Side-chain swaps in a nanobody designed against SphR

The starting design was a 120-residue nanobody modelled against the alkaline phosphatase synthesis transcriptional regulatory protein SphR, with each chain numbered sequentially. All structures and outcomes here are computational predictions, and none was measured.

Target sequence: MAIRDGKTVDLTAKEYDLIELLMRNPRRVYSRENLMNVVWGYAYAGDYRTVDVHIRRLREKLEKNPAEPEYIMTKWGVGYYFKG

Starting nanobody: EVQLVESGGGLVQPGGSLRLSCTTSTSIRSFNIIGWYRQAPGKQRELVASIARRGLIFYADSMKGRFTISRDNARNTVFLEMNNLTTEDTAVYYCNADRDDDDDEAEEYWGQGTQVTVSS

CDR2 made most of the contacts. Its Ile57 and Tyr59 paired backbones with the target strand at Ile3 and Met1, Phe58 lay on a target helix, and Arg54 and Leu56 met target Tyr71. Framework Asp61 hydrogen-bonded to target Met1 and Tyr16. CDR1 Ile33 rested on target Met23, while CDR3 Asp98 and Asp100 formed salt bridges with target Arg27. Each variant was compared with the parent, the best design up to that point.

The variant carrying I57Y and F58Y was predicted to bind worse than the parent. Binder Phe58 had packed against target Tyr16, Ile19, Glu20 and Met23, where an added hydroxyl may be hard to bury. No reliable pose emerged, leaving the new contacts unknown.

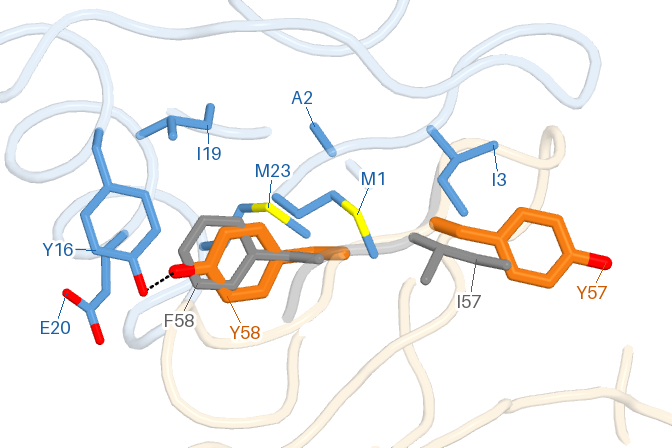
F58Y and I57Y near target Ile3, Tyr16 and Met23, with old side chains gray, new ones orange and target residues blue. Here and below, any dashes link polar atoms that lie close in one sampled model; the text goes by what most predictions agree on, which may be fewer bonds.

Judged against the parent, the S50E and F58V variant had a looser predicted hold. CDR2 Ser50 had only grazed target Met23. The model could not settle on a placement, perhaps because a charge arrived beside that nonpolar residue as the neighbouring ring was removed.

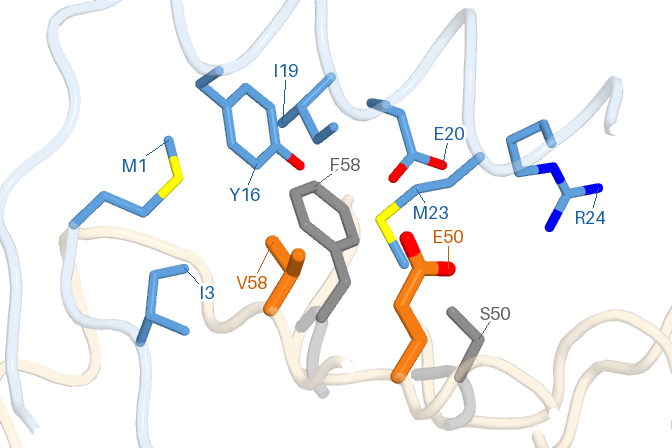
F58V and S50E with target Tyr16, Ile19, Glu20 and Met23.

Introducing R54L and F58P lowered predicted affinity, and the binding position became uncertain. Leucine cannot reproduce the hydrogen bond from binder Arg54 to the backbone of target Gly84. Proline may also have distorted the stretch of CDR2 that paired with the target strand.

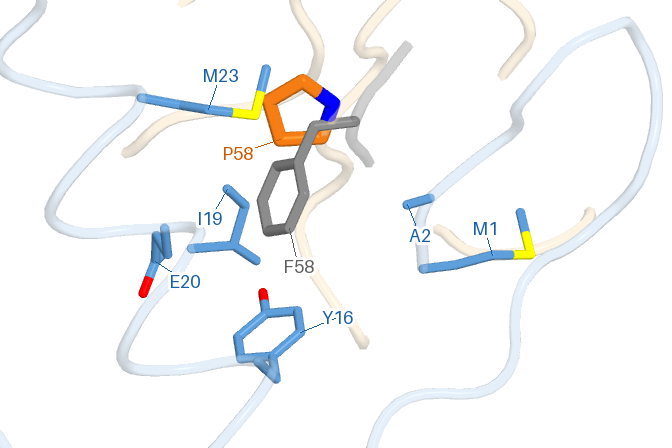
F58P, overlaid on the parent's pose, with target Tyr16, Ile19 and Met23.

With I57W and A106E, predicted binding deteriorated. Binder Ile57 had bonded to target Ile3 through its backbone, and CDR3 Ala106 had barely reached target Arg27. A bulky tryptophan might disturb the strand pairing, but no dependable complex was available to show it.

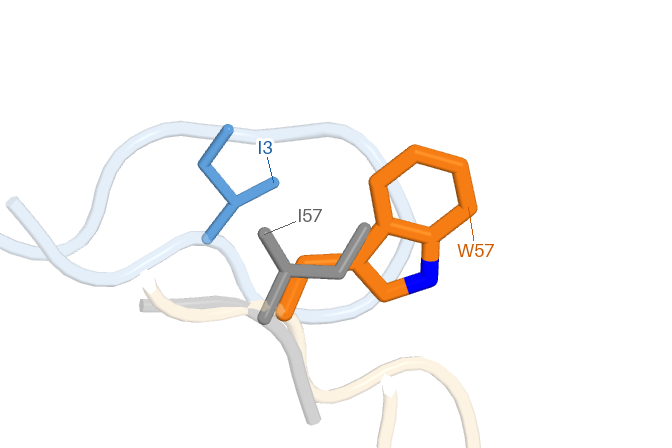
I57W beside target Ile3.

In silico, I57N with F58G reduced affinity and gave no clear pose. Glycine removed the ring that had covered the target helix, and both new residues favor strands less than the old ones, which could have loosened the pairing with target Ile3.

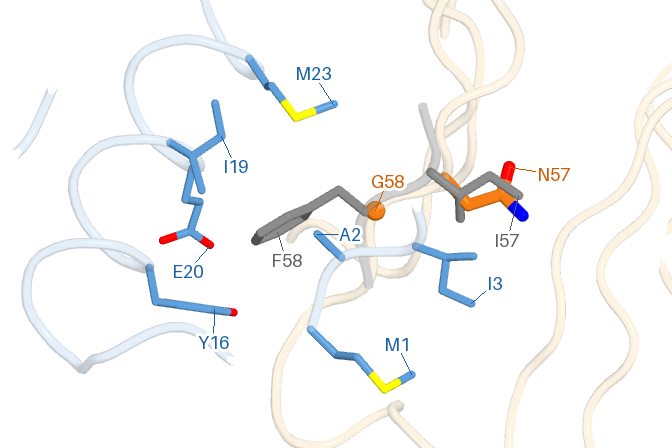
F58G and I57N, superposed on the parent's pose, with target Ile3, Tyr16 and Met23.

With A52S and L56A, computed binding came out weaker than for the parent. Binder Leu56 had nestled among target Met23, Leu62, Tyr71 and Phe82, with Ala52 at the edge of this patch. Alanine would fill less of that hydrophobic space, although the variant could not be placed with confidence.

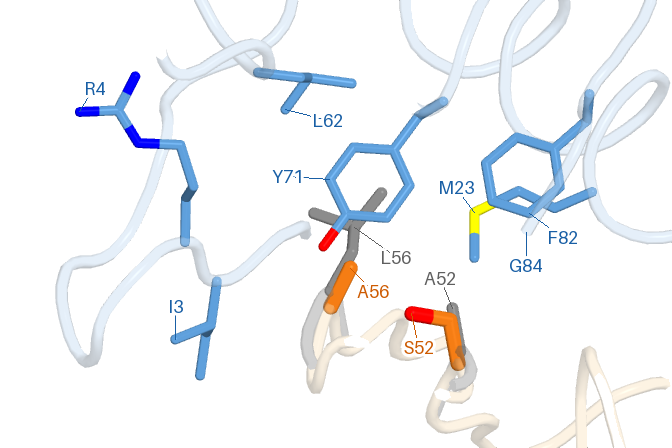
L56A and A52S, laid onto the parent's pose, with target Leu62, Tyr71 and Phe82.

The I33D and L56F variant was also predicted to be worse, with its position unresolved. Aspartate put a charge where binder Ile33 had touched target Met23, and phenylalanine brought a rigid ring to the leucine's site. Either could have been responsible.

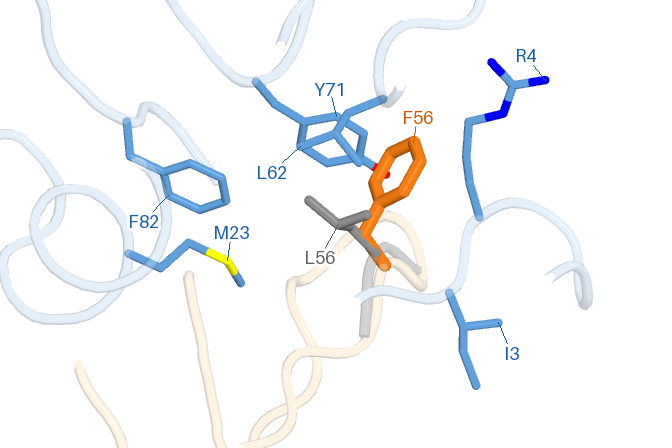
L56F, overlaid on the parent's pose, with target Met23, Leu62, Tyr71 and Phe82.

Relative to the parent, R54N with L56V loosened the modelled grip. Both swaps shortened binder side chains that had packed on target Tyr71. No trustworthy pose resulted, possibly because the shorter residues could not reach as far.

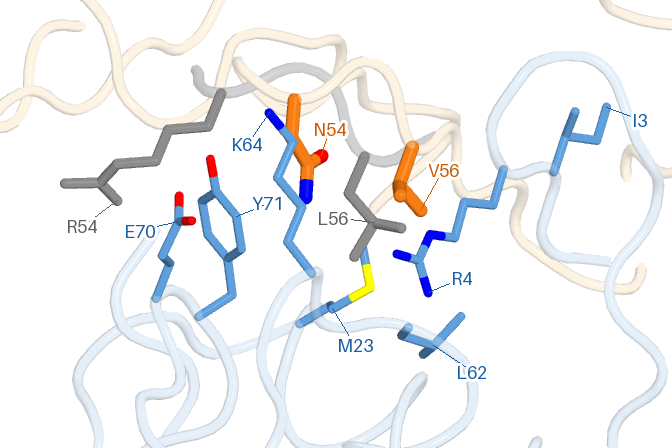
L56V and R54N near target Leu62, Glu70 and Tyr71.

Introducing L56K and F58Y decreased computed affinity and left no stable placement. Lysine would carry a charge toward the hydrophobic patch at target Leu62 and Phe82, which is probably costly, but the accompanying tyrosine could have contributed.

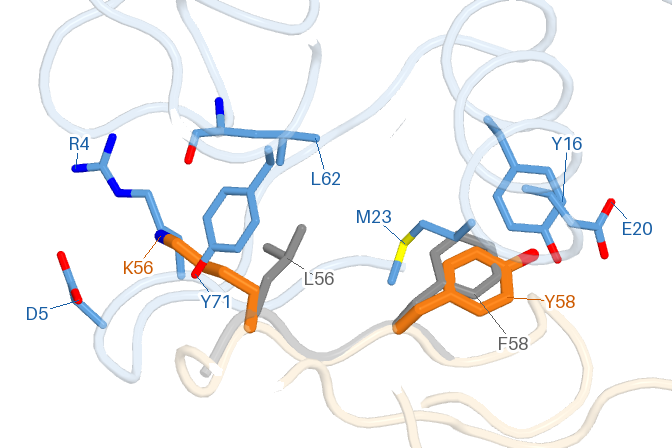
L56K and F58Y, superposed on the parent's pose, with target Tyr16, Met23, Leu62 and Tyr71.

For N32R with F58T, the prediction was poorer binding, again without a credible pose. CDR1 Asn32 had lain close to target Arg27 and Lys83, which might repel an arginine. Threonine offered the target helix much less nonpolar surface than phenylalanine.

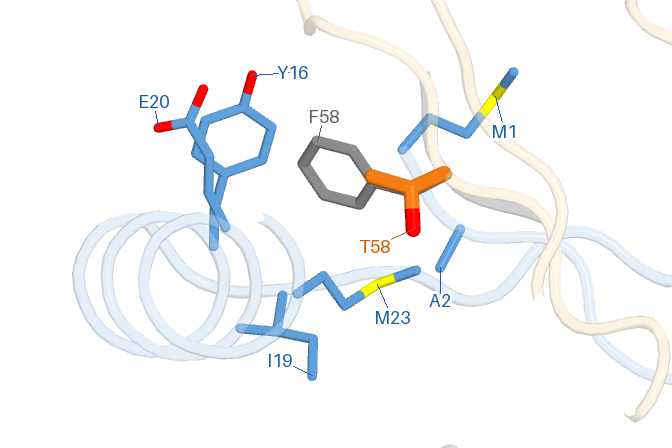
F58T, laid onto the parent's pose, with target Tyr16, Ile19, Glu20 and Met23.

In silico, R54N and G55I together lowered affinity. Binder Gly55 had only brushed target Ile3 and Tyr71, but glycine permits backbone turns that isoleucine resists. Loop strain or the loss of the arginine's contacts might explain why no convincing pose was found.

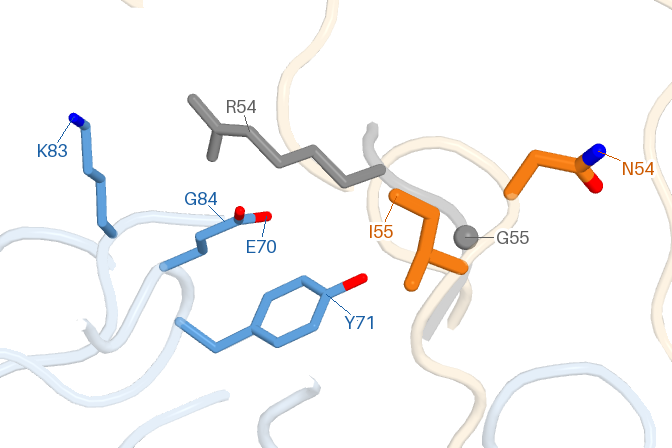
R54N and G55I, overlaid on the parent's pose, with target Glu70, Tyr71, Lys83 and Gly84.

With G55Y and R99W, predicted binding was weaker than the parent's. Large rings replaced binder residues that had scarcely met the target, Gly55 near target Tyr71 and CDR3 Arg99 near target Arg27. The placement was too uncertain to identify a cause.

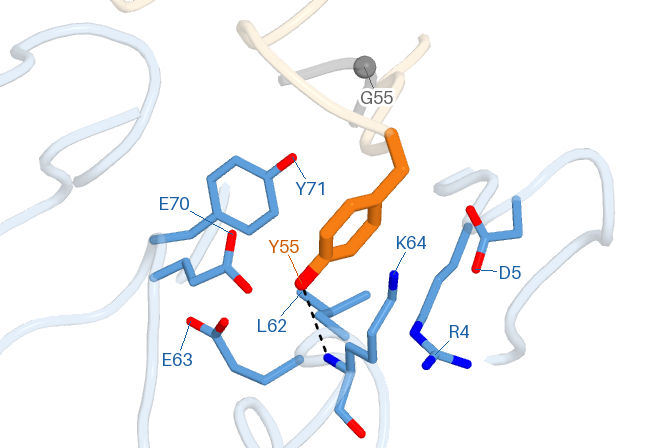
G55Y with target Arg4, Leu62, Glu70 and Tyr71.

The variant with R54K and R99G was predicted to bind better and became the parent. Binder Arg54 had packed on target Glu70 and Tyr71 but sat near the like charge of target Lys83. Lys54 kept the packing and formed a salt bridge with Glu70, although the hydrogen bonds to Tyr71 and Gly84 were absent. Binder Gly99 made no steady contact, and Asp100 lost its bridge to target Arg27. Better charge pairing at position 54 is a plausible explanation, but the swaps were not tested separately.

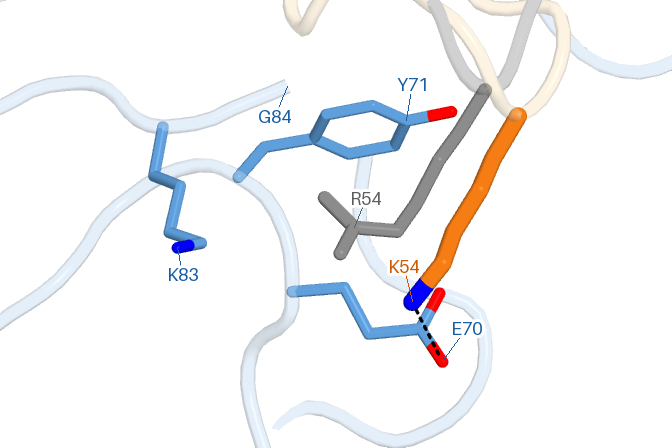
R54K with target Glu70, Tyr71, Lys83 and Gly84.

Judged against this parent, the I33T and Y59L variant had a far firmer predicted hold, and both swaps were carried forward. Binder Ile33 had by then packed on target Met23 and Pro26, whereas Thr33 met Pro26 and Phe82. Leu59 kept the tyrosine's backbone bond and packing with target Met1 but gave up target Ile3, which binder Ile57 now packed against. Binder Arg53 also reached target Gly84. The smaller side chains may have let the nanobody seat more closely, though neither can be credited alone.

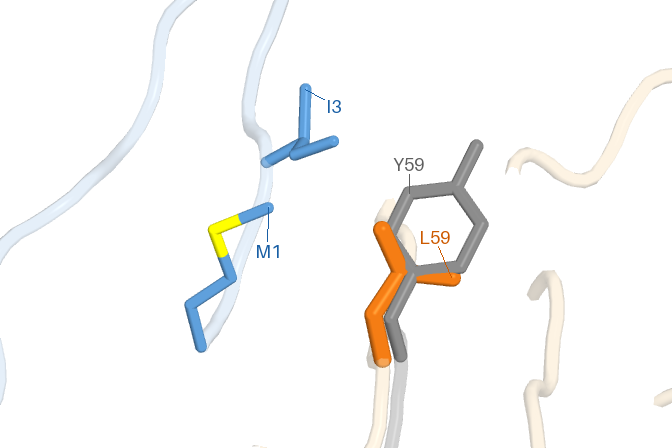
Y59L beside target Met1 and Ile3.

Introducing G55T and L56F sharply lowered predicted affinity, so neither was kept. Binder Thr55 gained hydrogen bonds to target Asp5. Phe56 still packed on target Leu62, Tyr71 and Phe82 and exchanged Arg4 for Ala2 and Met23, but lost the backbone bond to Tyr71. Binder Lys54 lost its Tyr71 packing and the backbone bond it had regained in the parent, and Thr33 left target Pro26. The new contacts apparently did not repay the disturbance around Tyr71.

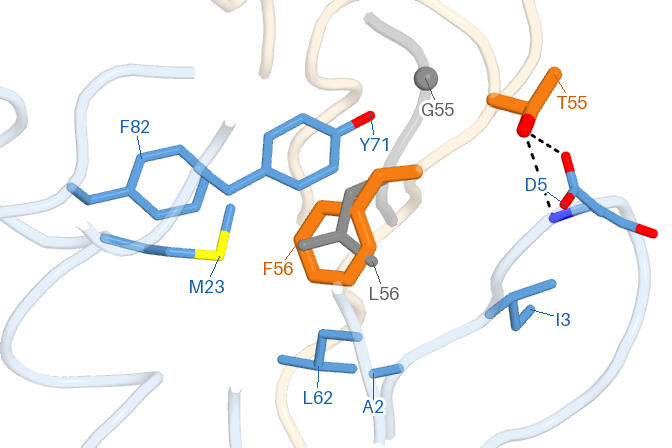
L56F and G55T with target Asp5, Met23, Leu62, Tyr71 and Phe82.

With T33M and L59Y, predicted binding deteriorated greatly and no reliable pose remained. Tyr59 had been compatible with a pose in the starting design, which suggests that methionine fitted poorly where binder Thr33 had met target Pro26 and Phe82. The pair did not isolate that effect.

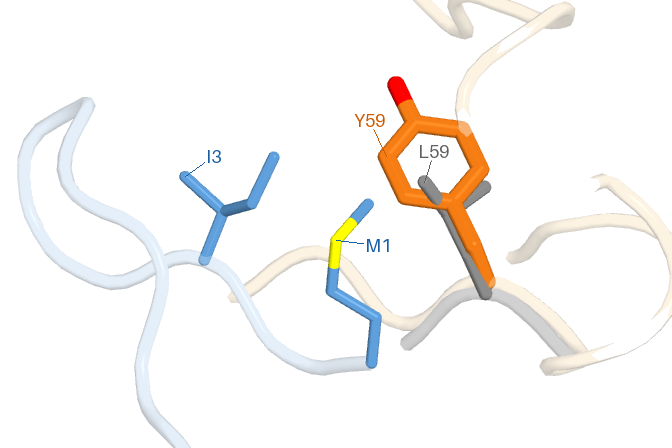
L59Y beside target Met1 and Ile3.

In silico, T33R with I57T cut affinity steeply. Binder Thr57 preserved the backbone bond and packing with target Ile3, while Arg33 kept target Pro26 but lost Phe82. Binder Ala52 also left Phe82, Arg53 left target Gly84, and Lys54 lost its backbone bond to target Tyr71. The long arginine may have pushed this side of the interface apart.

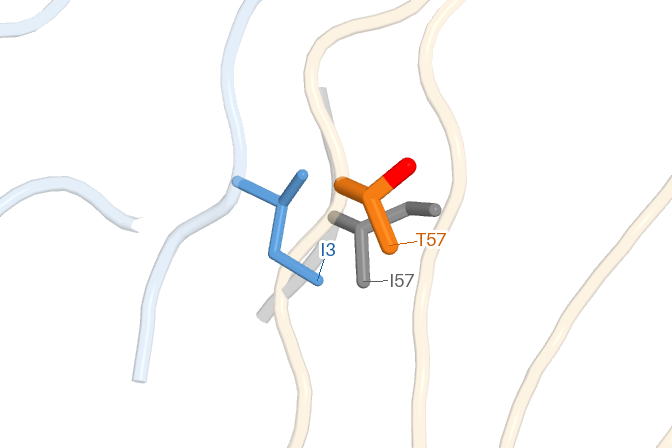
I57T beside target Ile3.

With A52S and L59I, computed binding came out much weaker than for the parent. Binder Ile59 retained the leucine's contacts with target Met1. Ala52 had packed on target Tyr71 and Phe82, whereas Ser52 touched Phe82 and Gly84. Binder Lys54 gained a backbone bond with Gly84 and Lys64 reached Met1, but Arg53 left Gly84, Leu56 lost its bond to Tyr71, and Asp98 lost its bridge to target Arg27. A hydroxyl may suit this aromatic patch poorly, although the isoleucine could also have mattered.

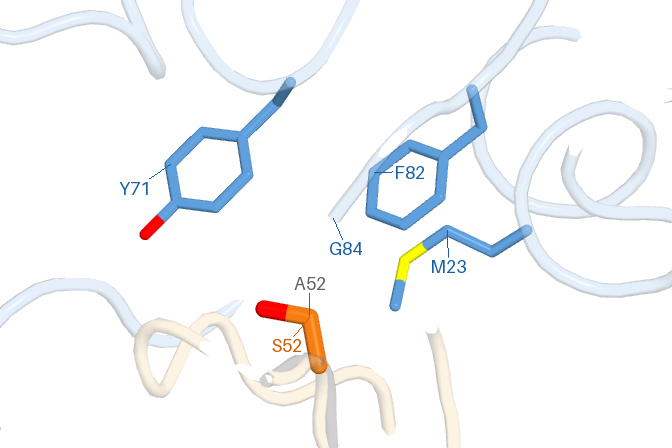
A52S with target Met23, Tyr71, Phe82 and Gly84.

The I34M and D98A variant was predicted to bind better than the parent and replaced it. CDR1 position 34 made no steady target contact before or after. Binder Ala98 kept the packing on target Pro26 while giving up the salt bridge to Arg27. Binder Asn32 now packed on target Lys83 and hydrogen-bonded to its backbone, and Lys54 paired backbones with target Gly84 as Arg53 moved off it. The gain may have come indirectly from this reseating, and the contacts did not show which swap caused it.

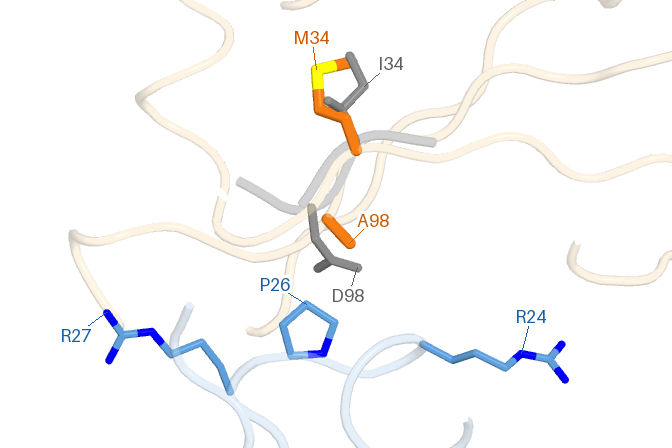
D98A and I34M with target Arg24, Pro26 and Arg27.

That variant was the best overall. It carried I33T, I34M, R54K, Y59L, D98A and R99G, had a confidently modelled interface, and was predicted to bind far better than the starting design.

Final nanobody: EVQLVESGGGLVQPGGSLRLSCTTSTSIRSFNTMGWYRQAPGKQRELVASIARKGLIFLADSMKGRFTISRDNARNTVFLEMNNLTTEDTAVYYCNAAGDDDDDEAEEYWGQGTQVTVSS

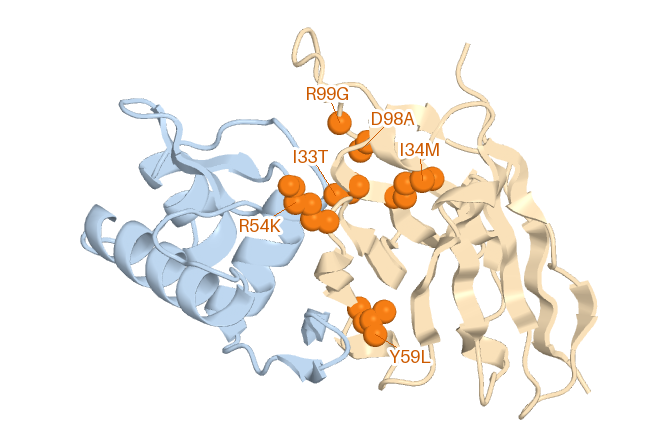
The final complex, with the target pale blue, the binder pale orange and side chains changed from the start as orange spheres.

The predictions favored a binder anchored by CDR2, with backbone pairing from Ile57 and Leu59 to target Ile3 and Met1, and Asp61 bonded alongside. They favored phenylalanine at binder position 58 against the target helix, and leucine at 56 with a small nonpolar residue at 52 against target Tyr71 and Phe82. Lysine at 54 suited target Glu70, with glycine retained at 55. In CDR1, compact Thr33 fitted against target Pro26 and Phe82, and Asn32 bonded to the backbone of target Lys83. Target Arg27 did not require an acid at binder position 98, and paired with Asp101 in the final model.

The predictions argued against replacing binder Gly55, Leu56, Ile57 or Phe58, placing long or charged side chains at 33, adding a hydroxyl at 52, or disturbing the contacts with target Tyr71. Every swap was tested in a pair, so these preferences for individual positions remain inferences.